# Changes to a minibinder against prefoldin subunit 1

The starting design is a 76-residue helical minibinder that rests its first and third helices against prefoldin subunit 1.

Target: MSISNEALHKLAREIETQAVAAQQQIGLARTQMAAKQREQRLVSLTLSELASLPEEAVVYEGVGKMFASLPLPVLRRKLEGQTQDLDSDVDKLNQRLLYLETTHKNSREHIEQMLRSR

Starting design: SEEIIIEIIETLYNLLKDPDMPFAEQKSILEKQLGILKKELKKETDPELREIAEDLISAVYIMMDLVKMKEAVANQ

Structure prediction before any mutation:
Amino acid sequence: MSISNEALHKLAREIETQAVAAQQQIGLARTQMAAKQREQRLVSLTLSELASLPEEAVVYEGVGKMFASLPLPVLRRKLEGQTQDLDSDVDKLNQRLLYLETTHKNSREHIEQMLRSR
Amino acid sequence: SEEIIIEIIETLYNLLKDPDMPFAEQKSILEKQLGILKKELKKETDPELREIAEDLISAVYIMMDLVKMKEAVANQ
Repeated sequence: MSISNEALHKLAREIETQAVAAQQQIGLARTQMAAKQREQRLVSLTLSELASLPEEAVVYEGVGKMFASLPLPVLRRKLEGQTQDLDSDVDKLNQRLLYLETTHKNSREHIEQMLRSR
Repeated sequence: SEEIIIEIIETLYNLLKDPDMPFAEQKSILEKQLGILKKELKKETDPELREIAEDLISAVYIMMDLVKMKEAVANQ
């Protein structure tokens, strides 16, 4: 048995080990992205509820144990900015994760073939 | 040649086992090994060595993707 075949199997096994570890880390990142998506939906609902209020309306938010008034246009612009930032973050992460996840799935099948056929 | 292929395998394995290597350095090493492998495949005539070289090219692409995945996780 040539030393190259043994070394190749050792390499393939280490690649698989690290691919599994990387997939676990990607899974954690997807959970964090899901939390961002929930926040995004909550902001969207809040904006929808505010849309029925007159422009001069004053809303209150909790600040510790107190309430502070906030002009509706200021709150609306703040929430719209948050929505835009969250949309951008989610799109970038989702595109990256989908690409790497697809590539990892194909690569894992290739690694398994190298280990079995050699 | 078999000697070059063995050196490439050892280089790739040592890359995988180094926990502190910067991602930019990992990418640079992988690109260098890919270039060497493609050059060797053009001139190698032994069918067994050609098959191993092709397997190693696939492995380098897989390792490049692993580096990208680790980098994406570290940045997010």

All structures and effects on binding described here are estimates from computation, not measurements.

Binder helix 1 follows the target's N-terminal helix from I3 to Q18. Binder helix 3 meets both that helix and the target's C-terminal one, including L100, T103, I111 and M114. Each step is compared with the parent sequence, the best design up to that point.

## Step 1: Y13->S + A72->V

Binder Y13, in helix 1, lies against target K10 and L11, while A72, in helix 3, grazes target R96. The model marks the pair as probably neutral, and the parent sequence stays. S13 hardly reaches target L11 and binder K17 loses its salt bridge to target E14, but V72 contacts target R96 and Y99. A loss and a gain may cancel.

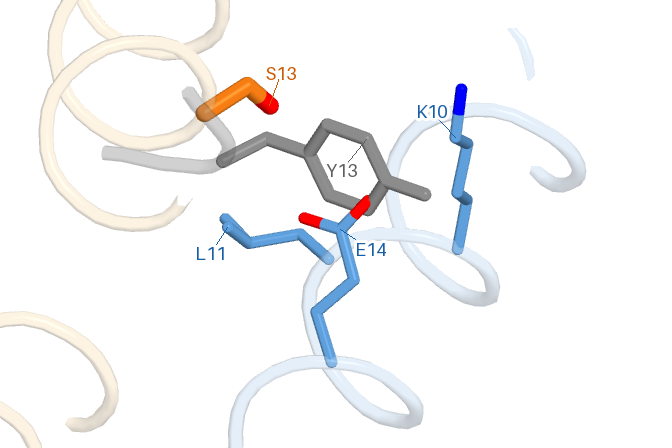
Y13->S near target K10, L11 and E14, with the old side chain gray, the new one orange and target residues blue. These views use one predicted model apiece and draw its polar contacts as dashes; a bond that most other predictions lack is treated as absent in the text.

## Step 2: L16->Y

Binder L16, in helix 1, contacts target E14, I15 and Q18, with a backbone hydrogen bond to Q18. L16->Y is expected to weaken binding and is dropped. The variant cannot be placed reliably on the target; perhaps the ring is too large for this site.

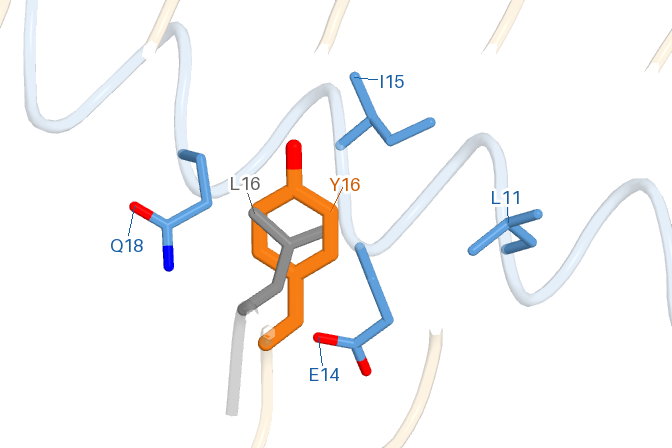
L16->Y near target L11, E14, I15 and Q18.

## Step 3: D65->I

Binder D65, in helix 3, rests on target T103. The variant's predicted interaction keeps the strength of the parent sequence, which is retained. I65 touches the same threonine, suggesting that this contact does not need a charge.

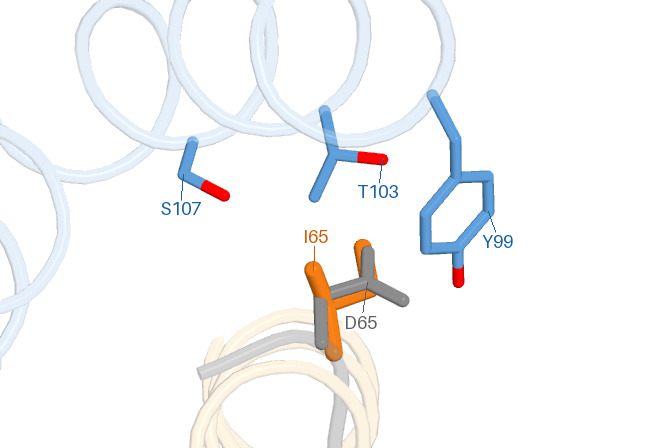
D65->I near target Y99, T103 and S107.

## Step 4: I62->V + V73->F

In binder helix 3, I62 contacts target I15, S107 and I111, and V73 contacts target Q25. According to the model, the pair likely enhances binding, and it is carried forward. V62 keeps target S107 and I111, while F73 spans from target Q25 to L100. The ring may help by bridging the two target helices, but neither change is tested alone.

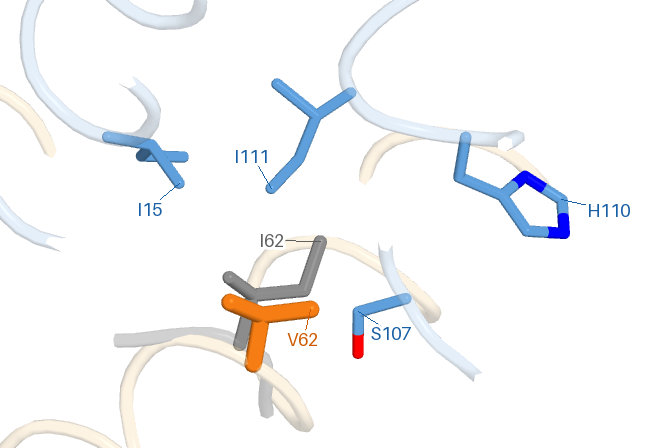
I62->V near target I15, S107, H110 and I111.

## Step 5: E2->V + K17->D

In binder helix 1, E2 hydrogen-bonds to the backbone of target S2 and I3, and K17 forms a salt bridge with target E14. This is predicted to be a roughly neutral change and is not kept. The binder docks differently, with V2 brushing target L8 and D17 pairing with target R108. Reversing the charge opposite E14 may encourage the move.

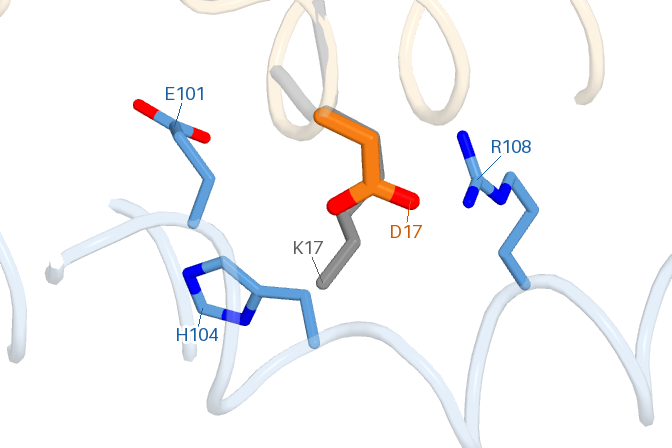
K17->D near target E101, H104 and R108, with the old binder superposed on the new pose.

## Step 6: K17->N + S58->K

Binder K17 pairs with target E14, and S58, in helix 3, touches target H110. The two changes are expected to leave binding as is, so the parent sequence stands. N17 only skims target E14, and K58 still meets H110. The salt bridge appears dispensable, unless new contacts of binder E2 and I6 with target S4 compensate.

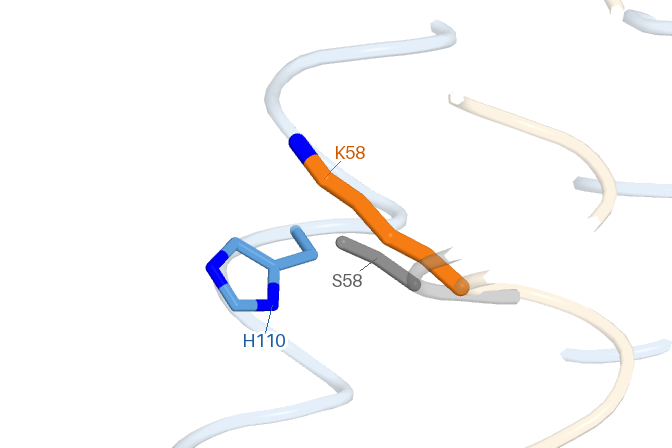
S58->K near target H110.

## Step 7: I9->G

Binder I9, in helix 1, nestles against target A7, L8 and L11. The modelled interaction loses strength against the parent sequence, and the change is discarded. G9 makes no lasting contact. Glycine probably leaves this hydrophobic patch uncovered and may also destabilize the helix.

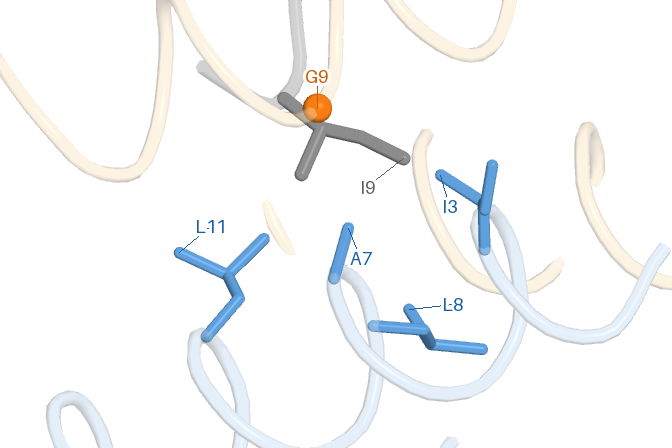
I9->G near target I3, A7, L8 and L11.

## Step 8: M69->W

Binder M69, in helix 3, sits between target A22 and L100. The prediction is that M69->W likely diminishes binding, so methionine stays. The binder adopts another pose, with W69 against target Q23, I26 and G27. A rigid indole presumably cannot fit where flexible methionine does.

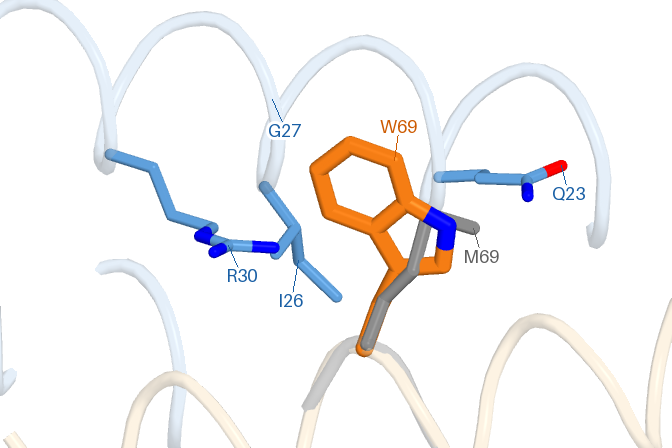
M69->W near target Q23, I26, G27 and R30, with the old binder superposed on the new pose.

## Step 9: V62->Q

Binder V62 contacts target S107 and I111. V62->Q is computed to be probably neutral and is not adopted. The pose changes, and Q62 meets target E16 and V20 and hydrogen-bonds to Q23. The polar amide may suit this other surface better than the original, largely hydrophobic site.

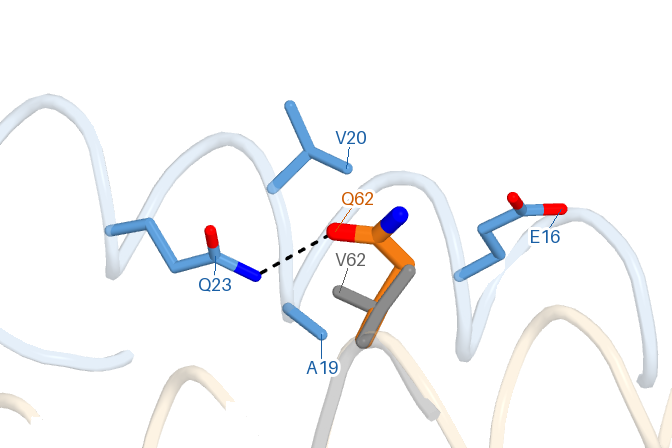
V62->Q near target E16, A19, V20 and Q23, with the old binder superposed on the new pose.

## Step 10: E48->A

Binder E48, in helix 3, touches target M1. E48->A is expected to leave binding unchanged, and the parent sequence stays. A48 has no persistent contact, which suggests that touching the target's very tip adds little.

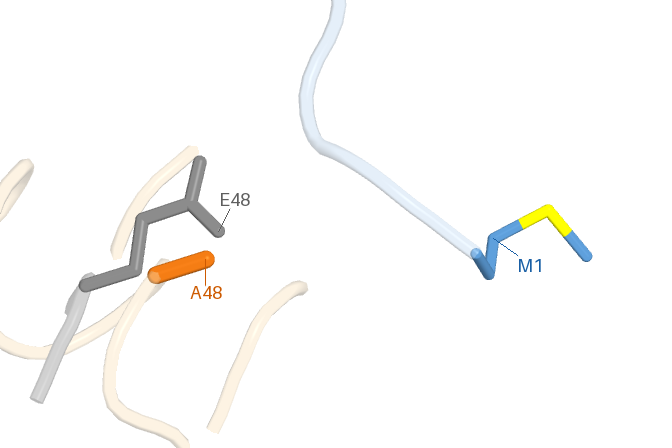
E48->A near target M1.

## Step 11: Y13->K + M63->L

Binder Y13 covers target K10, L11 and E14, and M63, in helix 3, contacts target I15. The predicted interaction is far weaker than that of the parent sequence, and both changes are dropped. In a different pose, K13 lies by target R108, I111, E112 and L115, and L63 by target A19. Serine at position 13 was tolerated alongside V72, so losing the ring may not be the whole cause. Lysine's charge near target K10, or leucine's branching, could contribute.

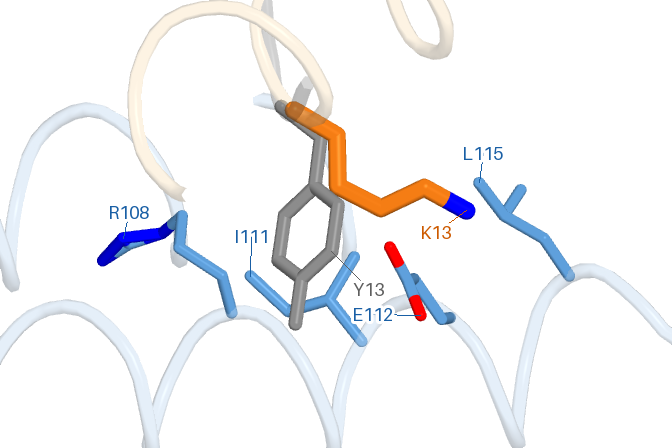
Y13->K near target R108, I111, E112 and L115, with the old binder superposed on the new pose.

## Step 12: A72->V

Binder A72 makes only glancing contact with target R96. From what the model says, A72->V likely enhances binding by a large margin, and it joins the parent sequence. V72 contacts target R96, Y99 and L100, while binder Y61 gains target H110 and binder D65 hydrogen-bonds to the backbone of target S107. Valine seems to fill space that alanine leaves open. In step 1, Y13->S may have masked this benefit, although that parent also lacked V62 and F73.

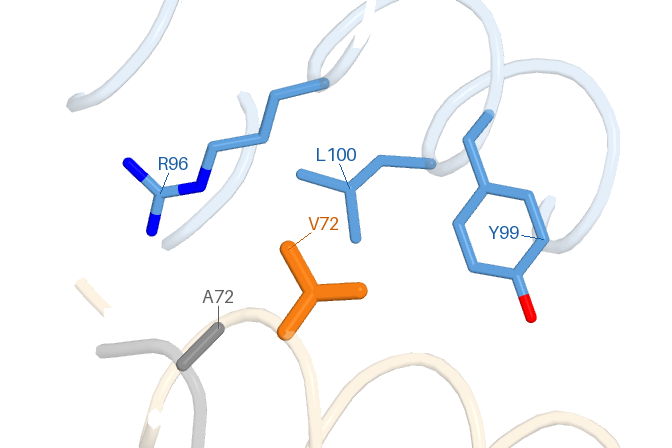
A72->V near target R96, Y99 and L100.

## Step 13: D55->I + V62->E

In binder helix 3, D55 hydrogen-bonds to target S117, and V62 contacts target I15, H110 and I111. The model makes this probably a far worse binder, and it is set aside. The binder relocates, placing I55 by target H9, A12 and R13, and E62 by target V20 and Q23. As with Q62, a polar side chain may disfavor the original site. Glutamine carried no predicted cost, however, so the added charge or I55 may account for the loss.

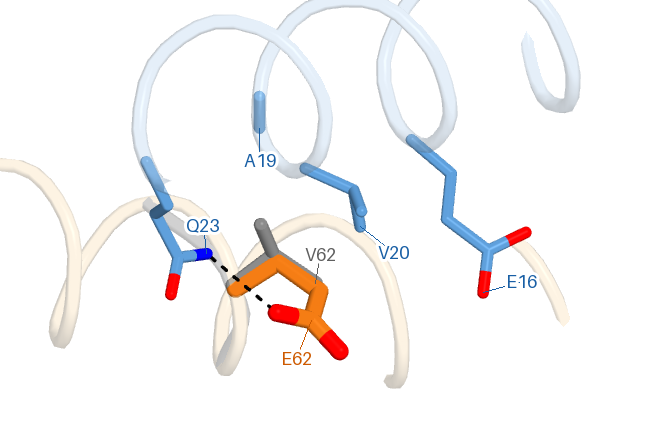
V62->E near target E16, A19, V20 and Q23, with the old binder superposed on the new pose.

## Step 14: E51->D

Binder E51, in helix 3, touches target S117. E51->D is expected to leave binding about the same and is not kept. The shorter D51 makes no stable contact, suggesting that this edge of the interface matters little.

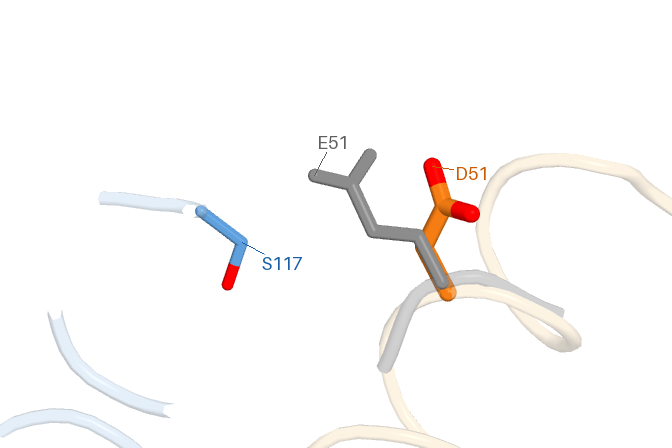
E51->D near target S117.

## Step 15: D55->A

Binder D55 hydrogen-bonds to target S117. The variant's computed interaction gains strength over the parent sequence, and the change is carried forward. A55 lies against target L8 and M114, while binder E2 and I6 gain target S4 and binder E48 hydrogen-bonds to target S2. A small nonpolar group plausibly suits the leucine and methionine better than a carboxylate, even at the cost of its hydrogen bond.

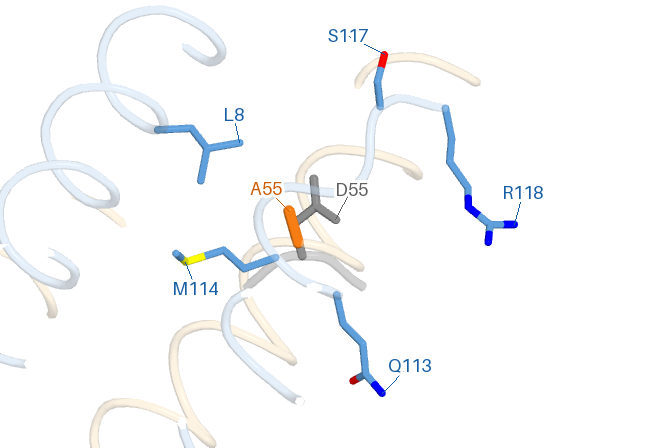
D55->A near target L8, Q113, M114, S117 and R118.

## Step 16: K39->E + L49->M

Binder K39, in helix 2, has no regular target contact, and L49, in helix 3, just brushes target S4. The pair likely has no effect on predicted binding, and the parent sequence stays. E39 remains clear of the target and M49 hardly meets S4, so both positions are probably too peripheral to matter.

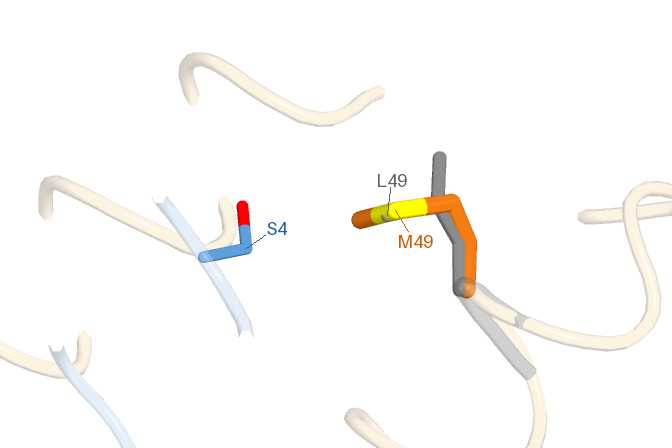
L49->M near target S4.

## Step 17: K39->E + E51->D

Neither binder K39 nor E51 holds a lasting target contact in this parent sequence. The model marks the pair as probably neutral, and it is not adopted. E39 again stays clear, while D51 touches target R118 to no evident benefit.

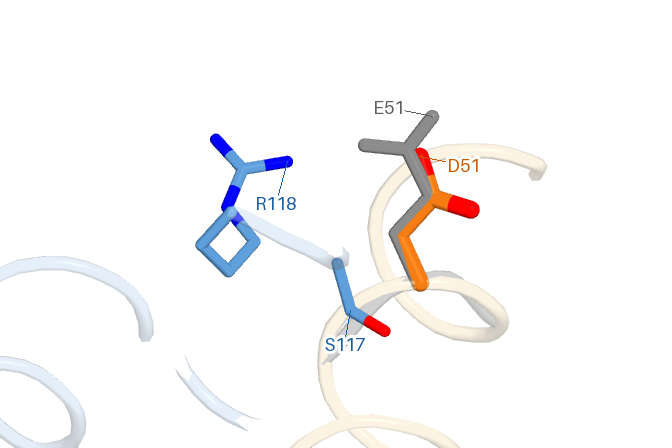
E51->D near target S117 and R118.

## Final design

The best design comes from step 15 and carries D55->A + I62->V + A72->V + V73->F, all in helix 3. Its interface is confidently modelled, and it is predicted to bind far better than the starting design.

Final sequence: SEEIIIEIIETLYNLLKDPDMPFAEQKSILEKQLGILKKELKKETDPELREIAEALISAVYVMMDLVKMKEVFANQ

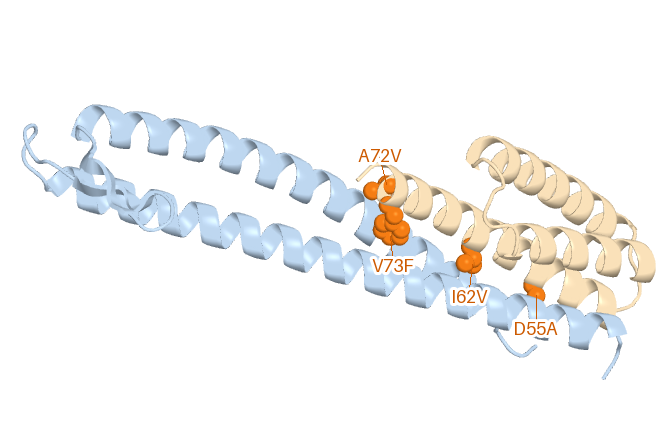
The final complex, with the target pale blue, the binder pale orange and the side chains that differ from the start as orange spheres.

## What the target wants from a binder

The predictions favor nonpolar side chains sized to their sites. In binder helix 1, they favor I9 against target A7, L8 and L11, and L16 against target I15 and Q18. Y13 is worth keeping over target K10 and L11, though it is never changed alone.

In binder helix 3, they favor alanine at 55 beside target L8 and M114, flexible methionine at 69 between target A22 and L100, and valine at 72 against target R96, Y99 and L100. Valine at 62, by target I15 and I111, and phenylalanine at 73, bridging target Q25 and L100, are supported as a pair. Binder positions 39, 48, 49, 51 and 65 tolerate the changes tried, and the K17 salt bridge appears optional.

The predictions disfavor glycine at binder position 9, bulky rings at 16 and 69, and the combinations Y13->K + M63->L and D55->I + V62->E. Both variants with a polar residue at 62 shift the pose, so that position is best kept nonpolar to preserve this interface.